Target, a thioredoxin family protein from Bacillaceae: MSIHNIHTTSDLNEFVEKHHVALVYLSKENCSVCHALWPKVEEQLIHYPFISTAYVHLDDAEAVPSQYEVFTVPTILIFVKGREWYRASRFIRMEELQRQFEQLKKA

Starting minibinder: MKLSKDDRELIELFTIYVNNGGDVSEELHEKLKAKIDKKGSSAYDLIMAYVRDDVEKGEAKESDIDRVAENYRKFMASQ

Folding the sequences together gives this model.
Amino acid sequence: MSIHNIHTTSDLNEFVEKHHVALVYLSKENCSVCHALWPKVEEQLIHYPFISTAYVHLDDAEAVPSQYEVFTVPTILIFVKGREWYRASRFIRMEELQRQFEQLKKA
Amino acid sequence: MKLSKDDRELIELFTIYVNNGGDVSEELHEKLKAKIDKKGSSAYDLIMAYVRDDVEKGEAKESDIDRVAENYRKFMASQ
């Protein structure tokens, strides 16, 4: 599995449009919660190779928060065929996220 | 909501604790304990004010209020 590292709004827009099932992980460098959560998300995604995954570095992507209505980190967005299917911010439990991944098998 | 550096660190460590359902390293557990002990009796009020503010802003779910309170009780019982 490869993780797409995204540093611009243009690249994120292209990623979401290009991939059938897209998971977007929004993070900042100075976000300890983001860095603690990411390894667990990444490990789960190994079991769902059909999910294309982007790690967005918001420090570099100033227009993303307003365009995607993201006000805090960590935030996970999931898009199916370019349309938002799921979002969660701040308090993200792996059990809840895994249930979403299972539902996405039918997308 | 505006937080001091110490209060921000306490909130961050506790959020990690909540997100892992209390299954965290001994190092994180001891860091969180130290922050809560330093903050004292106002630690719970700080944590709950933070999560309620997040919910009001649409940045957390209403159900997160009860989950955060439950995890605080779990943490305090683990000491």

All structures and binding outcomes here were computed, and none was measured.

## Mutant 1: N19L

Incorporating N19L was predicted to leave affinity about level with the starting design, the first baseline. In binder helix 1, N19 had hydrogen-bonded to the backbone of target R90 and I92 while resting against F91 and I92. Leucine gave up those bonds, kept the packing and reached target L37. Binder R67 also gained a bond to the target F91 backbone, so the gains may have offset the losses. N19 was kept.

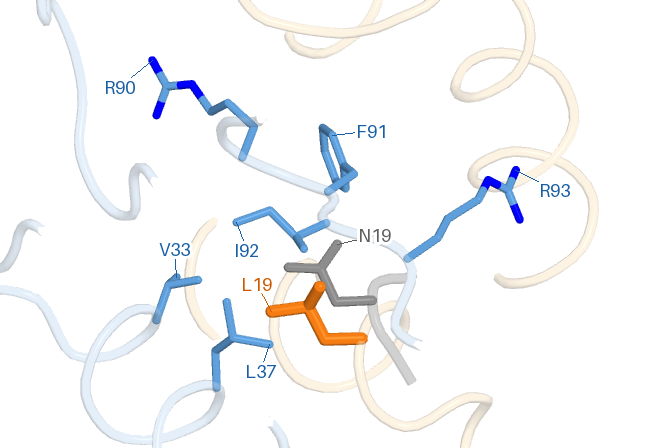
N19L near target L37, R90, F91 and I92, with the old side chain gray, the new one orange and target residues blue. Throughout, dashed lines are the polar contacts of just the one model drawn; the text follows the consensus of the predictions, so the two can differ.

## Mutant 2: N19D+Y50F

Model output for N19D+Y50F showed greatly impaired binding. No reliable complex emerged. Aspartate lacks the amide donor of N19, and phenylalanine lacks the hydroxyl with which Y50, in binder helix 3, had bonded to target R90. Placing a charge against the target backbone may have been costly, but the two effects could not be separated. Both mutations were dropped.

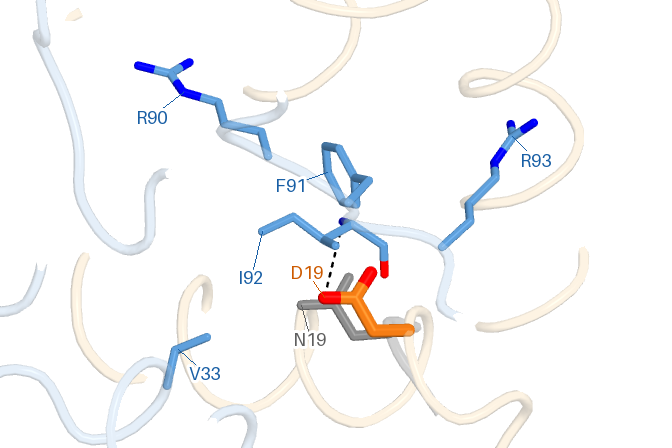
N19D beside target R90, F91 and I92.

## Mutant 3: V18S+R67E

The V18S+R67E mutant was expected to bind far less avidly than the baseline. V18, in binder helix 1, had only grazed target F91 and R93, while R67, in helix 4, had lain against the like-charged R93. Reversing that charge looked favorable on paper, yet the mutant could not be placed with confidence. The contacts did not explain the loss, and neither mutation was kept.

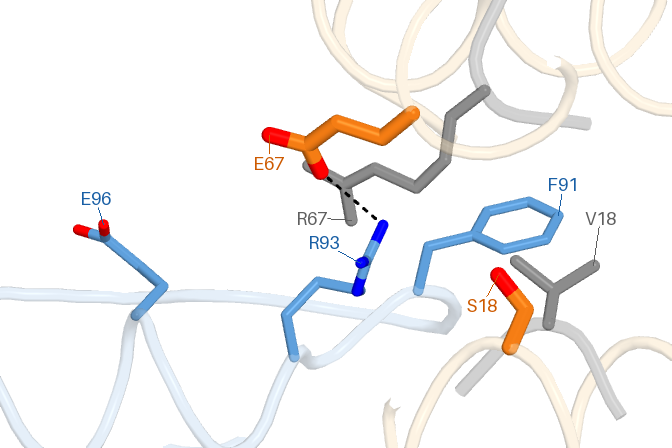
V18S and R67E with target F91, R93 and E96.

## Mutant 4: I16R

What I16R produced was weaker predicted binding, with an uncertain pose. In binder helix 1, I16 had covered V33 and A36 on a target helix. A long, charged side chain was probably a poor partner for these small nonpolar residues, and I16 stayed.

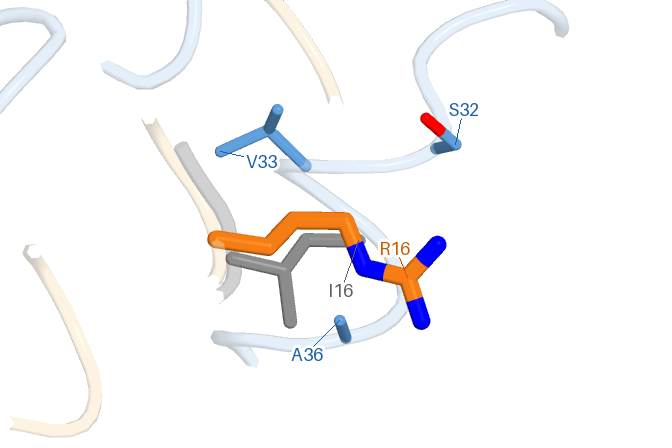
I16R facing target S32, V33 and A36.

## Mutant 5: N20L

Following N20L, the modelled complex showed improved binding. Binder N20, in helix 1, had touched and hydrogen-bonded to target K40. Leucine lost the bond but packed against both K40 and L37, and binder D23, in the adjoining loop, formed a salt bridge with K40. Extra nonpolar contact, with a new partner for the lysine's charge, plausibly explained the gain. This became the baseline.

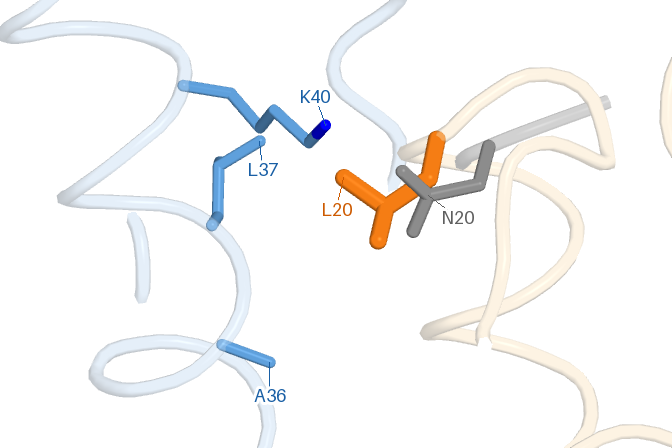
N20L with target A36, L37 and K40.

## Mutant 6: N19F

Incorporating N19F was predicted to reduce affinity sharply, and no dependable pose was found. Phenylalanine could not supply the bonds from binder N19 to the backbone of target R90 and I92. Leucine had lost them without penalty, however, so the ring's bulk was the likelier problem. The mutation was discarded.

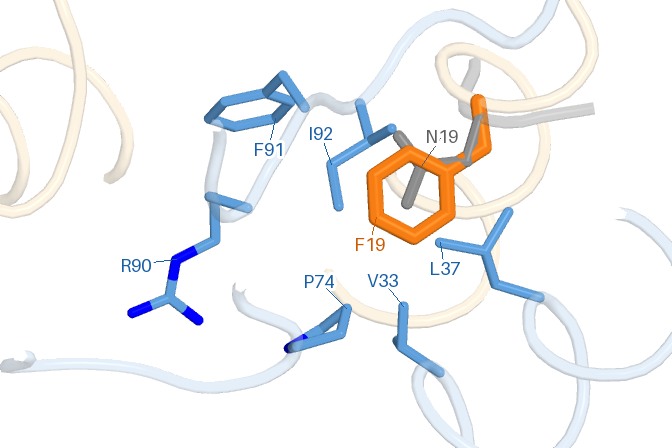
N19F among target L37, R90, F91 and I92.

## Mutant 7: L20F

Model output for L20F indicated impaired binding. The ring kept the contacts of binder L20 with target L37 and K40 and added A36. Touching more of the target did not help, perhaps because a flat, rigid ring fitted this helix surface less well than leucine. L20 was retained.

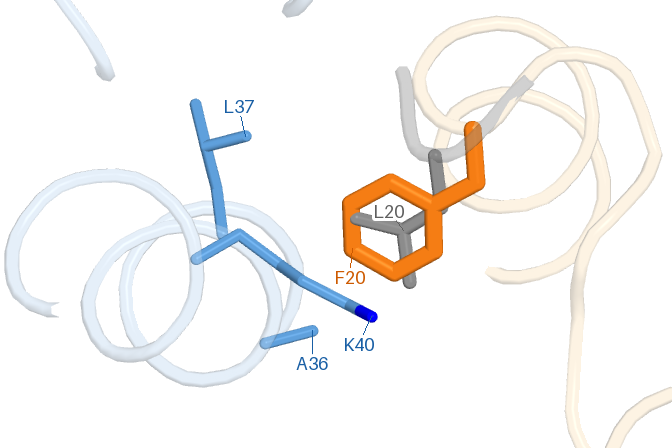
L20F against target A36, L37 and K40.

## Mutant 8: F14M

The F14M mutant was expected to bind more avidly than the baseline. Neither residue at this position in binder helix 1 made lasting contact with the target, so the contacts offered no explanation. Flexible methionine may have changed how the binder's own helices settled together. F14M joined N20L in the baseline.

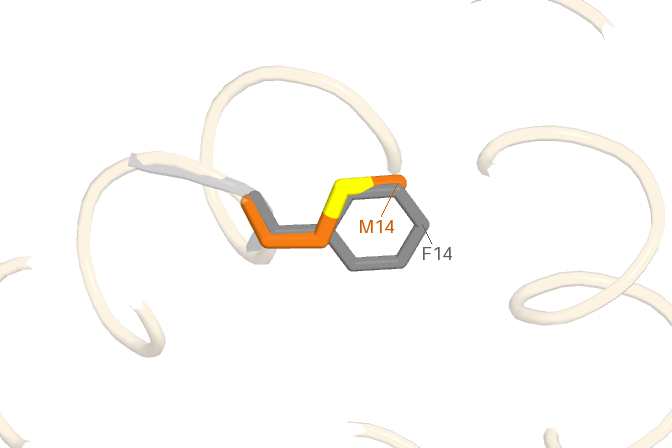
F14M, with no target residue close enough to be drawn.

## Mutant 9: T15F

What T15F produced was essentially unaltered predicted binding. T15, in binder helix 1, had rested on target V33 and F91, whereas phenylalanine lay against R90 and F91. Binder N19 picked up V33, and a salt bridge between binder K61 and target E96 disappeared. The ring seemed to redistribute contacts without net benefit, and T15 stayed.

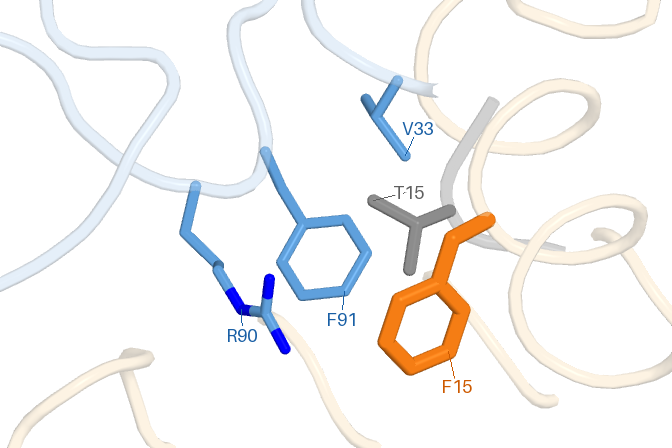
T15F with target V33, R90 and F91.

## Mutant 10: R67Y

Following R67Y, the complex showed greatly improved binding in the model. Tyrosine kept the packing of binder R67 against target R93 without the opposing positive charge, which probably accounted for much of the gain. Binder S63 also gained a hydrogen bond to R93 and binder N19 reached target L37, although binder K61 now brought its own positive charge near R93. R67Y entered the baseline.

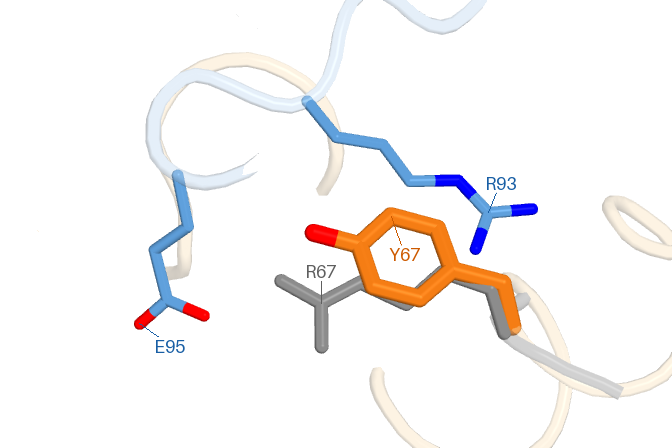
R67Y near target R93 and E95.

## Mutant 11: Y50L+D54N

Incorporating Y50L+D54N was predicted to boost affinity. Both positions lay in binder helix 3, where Y50 had hydrogen-bonded to target R90 and D54 had formed a salt bridge with it. L50 made no persistent target contact, while N54 stayed against R90 through a neutral hydrogen bond. Binder E59 lost its own salt bridge to R90 and gained packing on target F71.

Charge pairing with R90 thus appeared dispensable, perhaps because exposed salt bridges barely repay the cost of shedding water. Neither mutation could be credited alone, and both were carried forward.

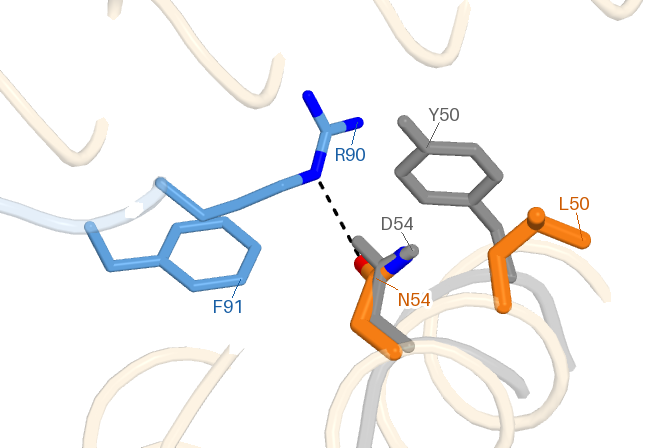
Y50L and D54N beside target R90 and F91.

## Mutant 12: L20W

Model output for L20W showed severely impaired binding. Tryptophan touched target K40 but lost L37, which binder L20 had covered. Binder N19 also left L37, gaining contact with target I92 and a backbone bond to M94, and binder E59 paired with target R90 again. The indole was probably too large to sit as leucine had, and it was not kept.

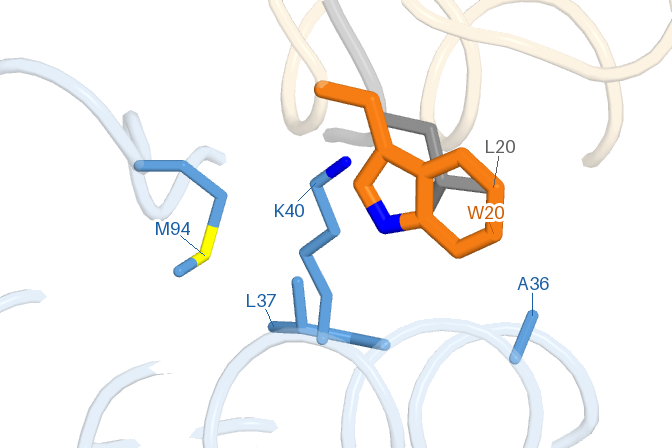
L20W with target A36, L37, K40 and M94.

## Mutant 13: D64E

The D64E mutant was expected to bind much less avidly than the baseline. D64, in binder helix 4, had packed on target F91 and formed a salt bridge with R93. Glutamate kept the bridge but lost F91 and came close to the negatively charged target E96. The pose shifted, and binder N54 lost its bond to target R90. The extra methylene seemed to carry the charge too far, so D64 stayed.

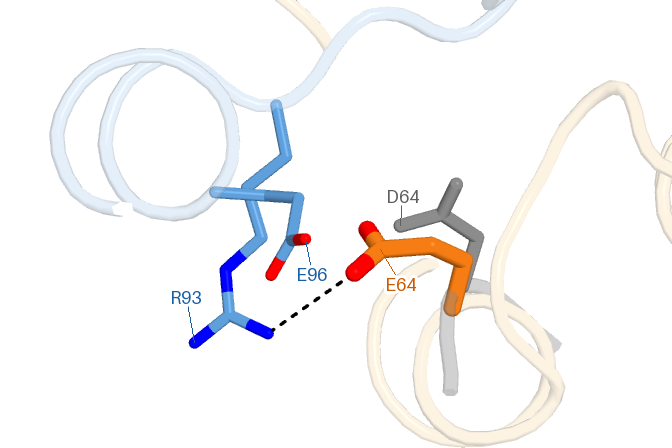
D64E near target R93 and E96, with the old binder laid onto the new pose.

## Mutant 14: L20R+E59D

What L20R+E59D produced was much weaker predicted binding. Binder R20 reached target A36 and bonded to its backbone, but lost L37 and put a positive charge beside K40. In a binder loop, the shorter D59 kept target T72 but no longer touched F71. Either the repulsion or the lost packing could have been responsible, and both mutations were dropped.

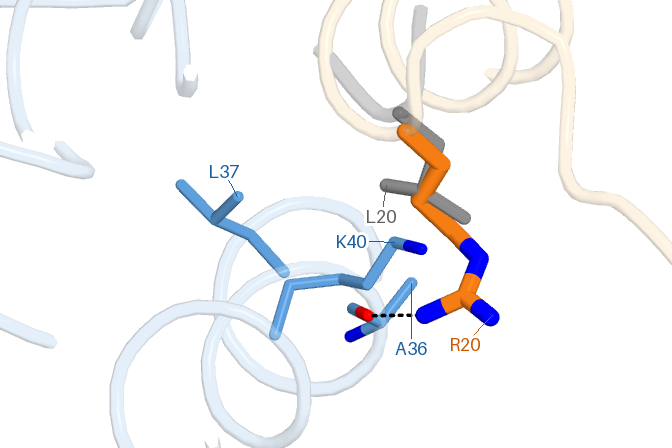
L20R with target A36, L37 and K40.

## Mutant 15: E59I

Following E59I, the modelled complex showed impaired binding. Like aspartate before it, isoleucine at binder position 59 touched target T72 but missed F71. Glutamate's reach may therefore have mattered, though the loss of charge could also have contributed. E59 was retained.

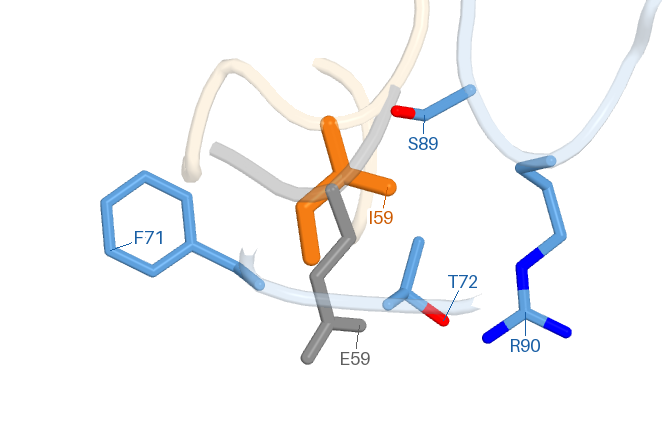
E59I near target F71, T72 and R90.

## Mutant 16: L20F

Incorporating L20F, this time into the updated baseline, was predicted to reduce affinity greatly. The ring still touched target L37 and K40, but its neighbors shifted. Binder V18 left target F91, and binder N19 lost L37 and its bond to the R90 backbone, meeting I92 and the M94 backbone instead. As with tryptophan, aromatic bulk appeared to unsettle this end of helix 1. L20 stayed.

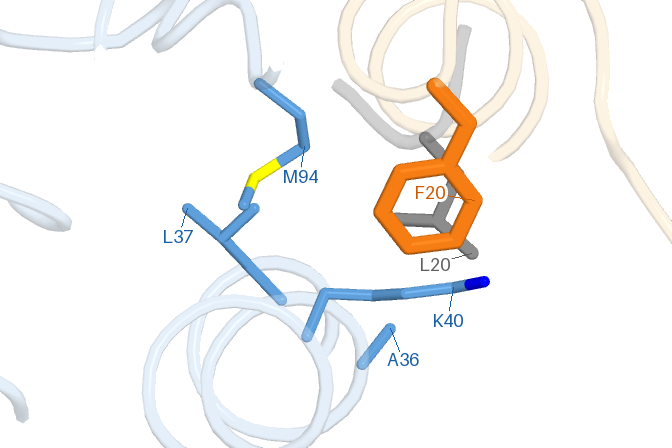
L20F among target A36, L37, K40 and M94.

## Mutant 17: E12H

Model output for E12H indicated greatly impaired binding. In binder helix 1, histidine both touched and hydrogen-bonded to target S32, as glutamate had, and the only contact lost was between binder N19 and target L37. That did little to explain so large a drop, though glutamate's charge or flexibility may have mattered. E12 was kept.

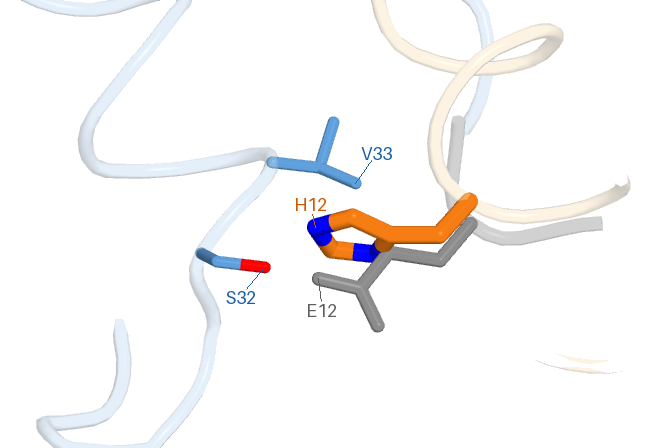
E12H beside target S32 and V33.

## Mutant 18: Y67Q

The Y67Q mutant was expected to bind about as well as the baseline. Glutamine kept the packing on target R93 and added a hydrogen bond to it. Binder V18 traded target F91 for R93, and binder N19 traded target L37 for I92. The tie suggested that a neutral partner for R93 mattered more than an aromatic ring. Y67 remained.

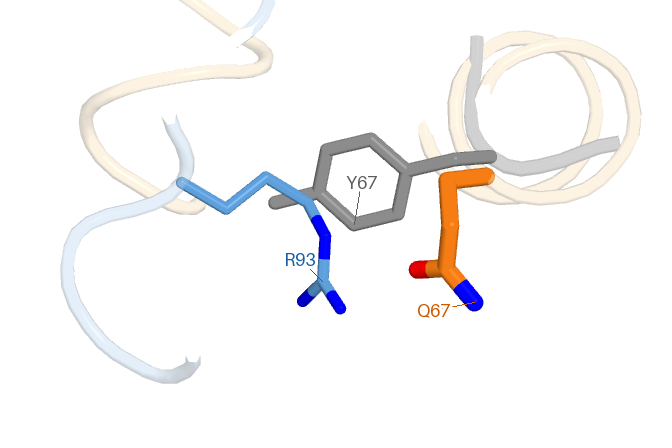
Y67Q against target R93.

## Final design

The best design overall was mutant 11, carrying F14M+N20L+Y50L+D54N+R67Y. It had a confidently modelled interface and was predicted to bind far better than the starting design.

Final sequence: MKLSKDDRELIELMTIYVNLGGDVSEELHEKLKAKIDKKGSSAYDLIMALVRDNVEKGEAKESDIDYVAENYRKFMASQ

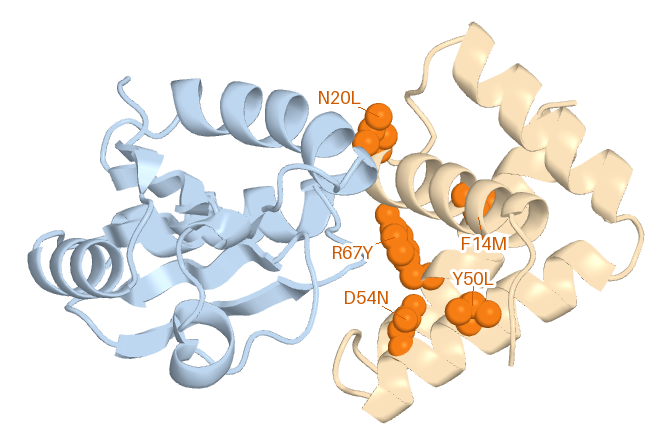
The final complex, with the target pale blue, the binder pale orange and side chains that differ from the start as orange spheres.

## What this target wants

The predictions favored a binder that surrounded target F91, here with T15, V18, N19, V51, A60, D64 and V68. At binder position 19, asparagine bonded to the backbone of this target loop and leucine served about equally well. Position 15 accepted either threonine or phenylalanine.

Along the target helix from S32 to K40, the predictions favored glutamate at binder position 12 for S32, isoleucine at 16 for V33 and A36, and leucine at 20 for L37 and K40, with binder D23 pairing with the lysine.

Around target R93, they favored neutral tyrosine or glutamine at binder position 67 and the short aspartate at 64. Target R90 was well served by binder N54, introduced together with L50, and target F71 and T72 by the long E59. Away from the interface, methionine was preferred to phenylalanine at binder position 14.

The binder substitutions to avoid, by these predictions, were aromatic rings at 19 and 20, arginine at 16 or 67, histidine at 12, glutamate at 64 and isoleucine at 59. N19D+Y50F, V18S+R67E and L20R+E59D were disfavored as pairs, with their individual effects unresolved.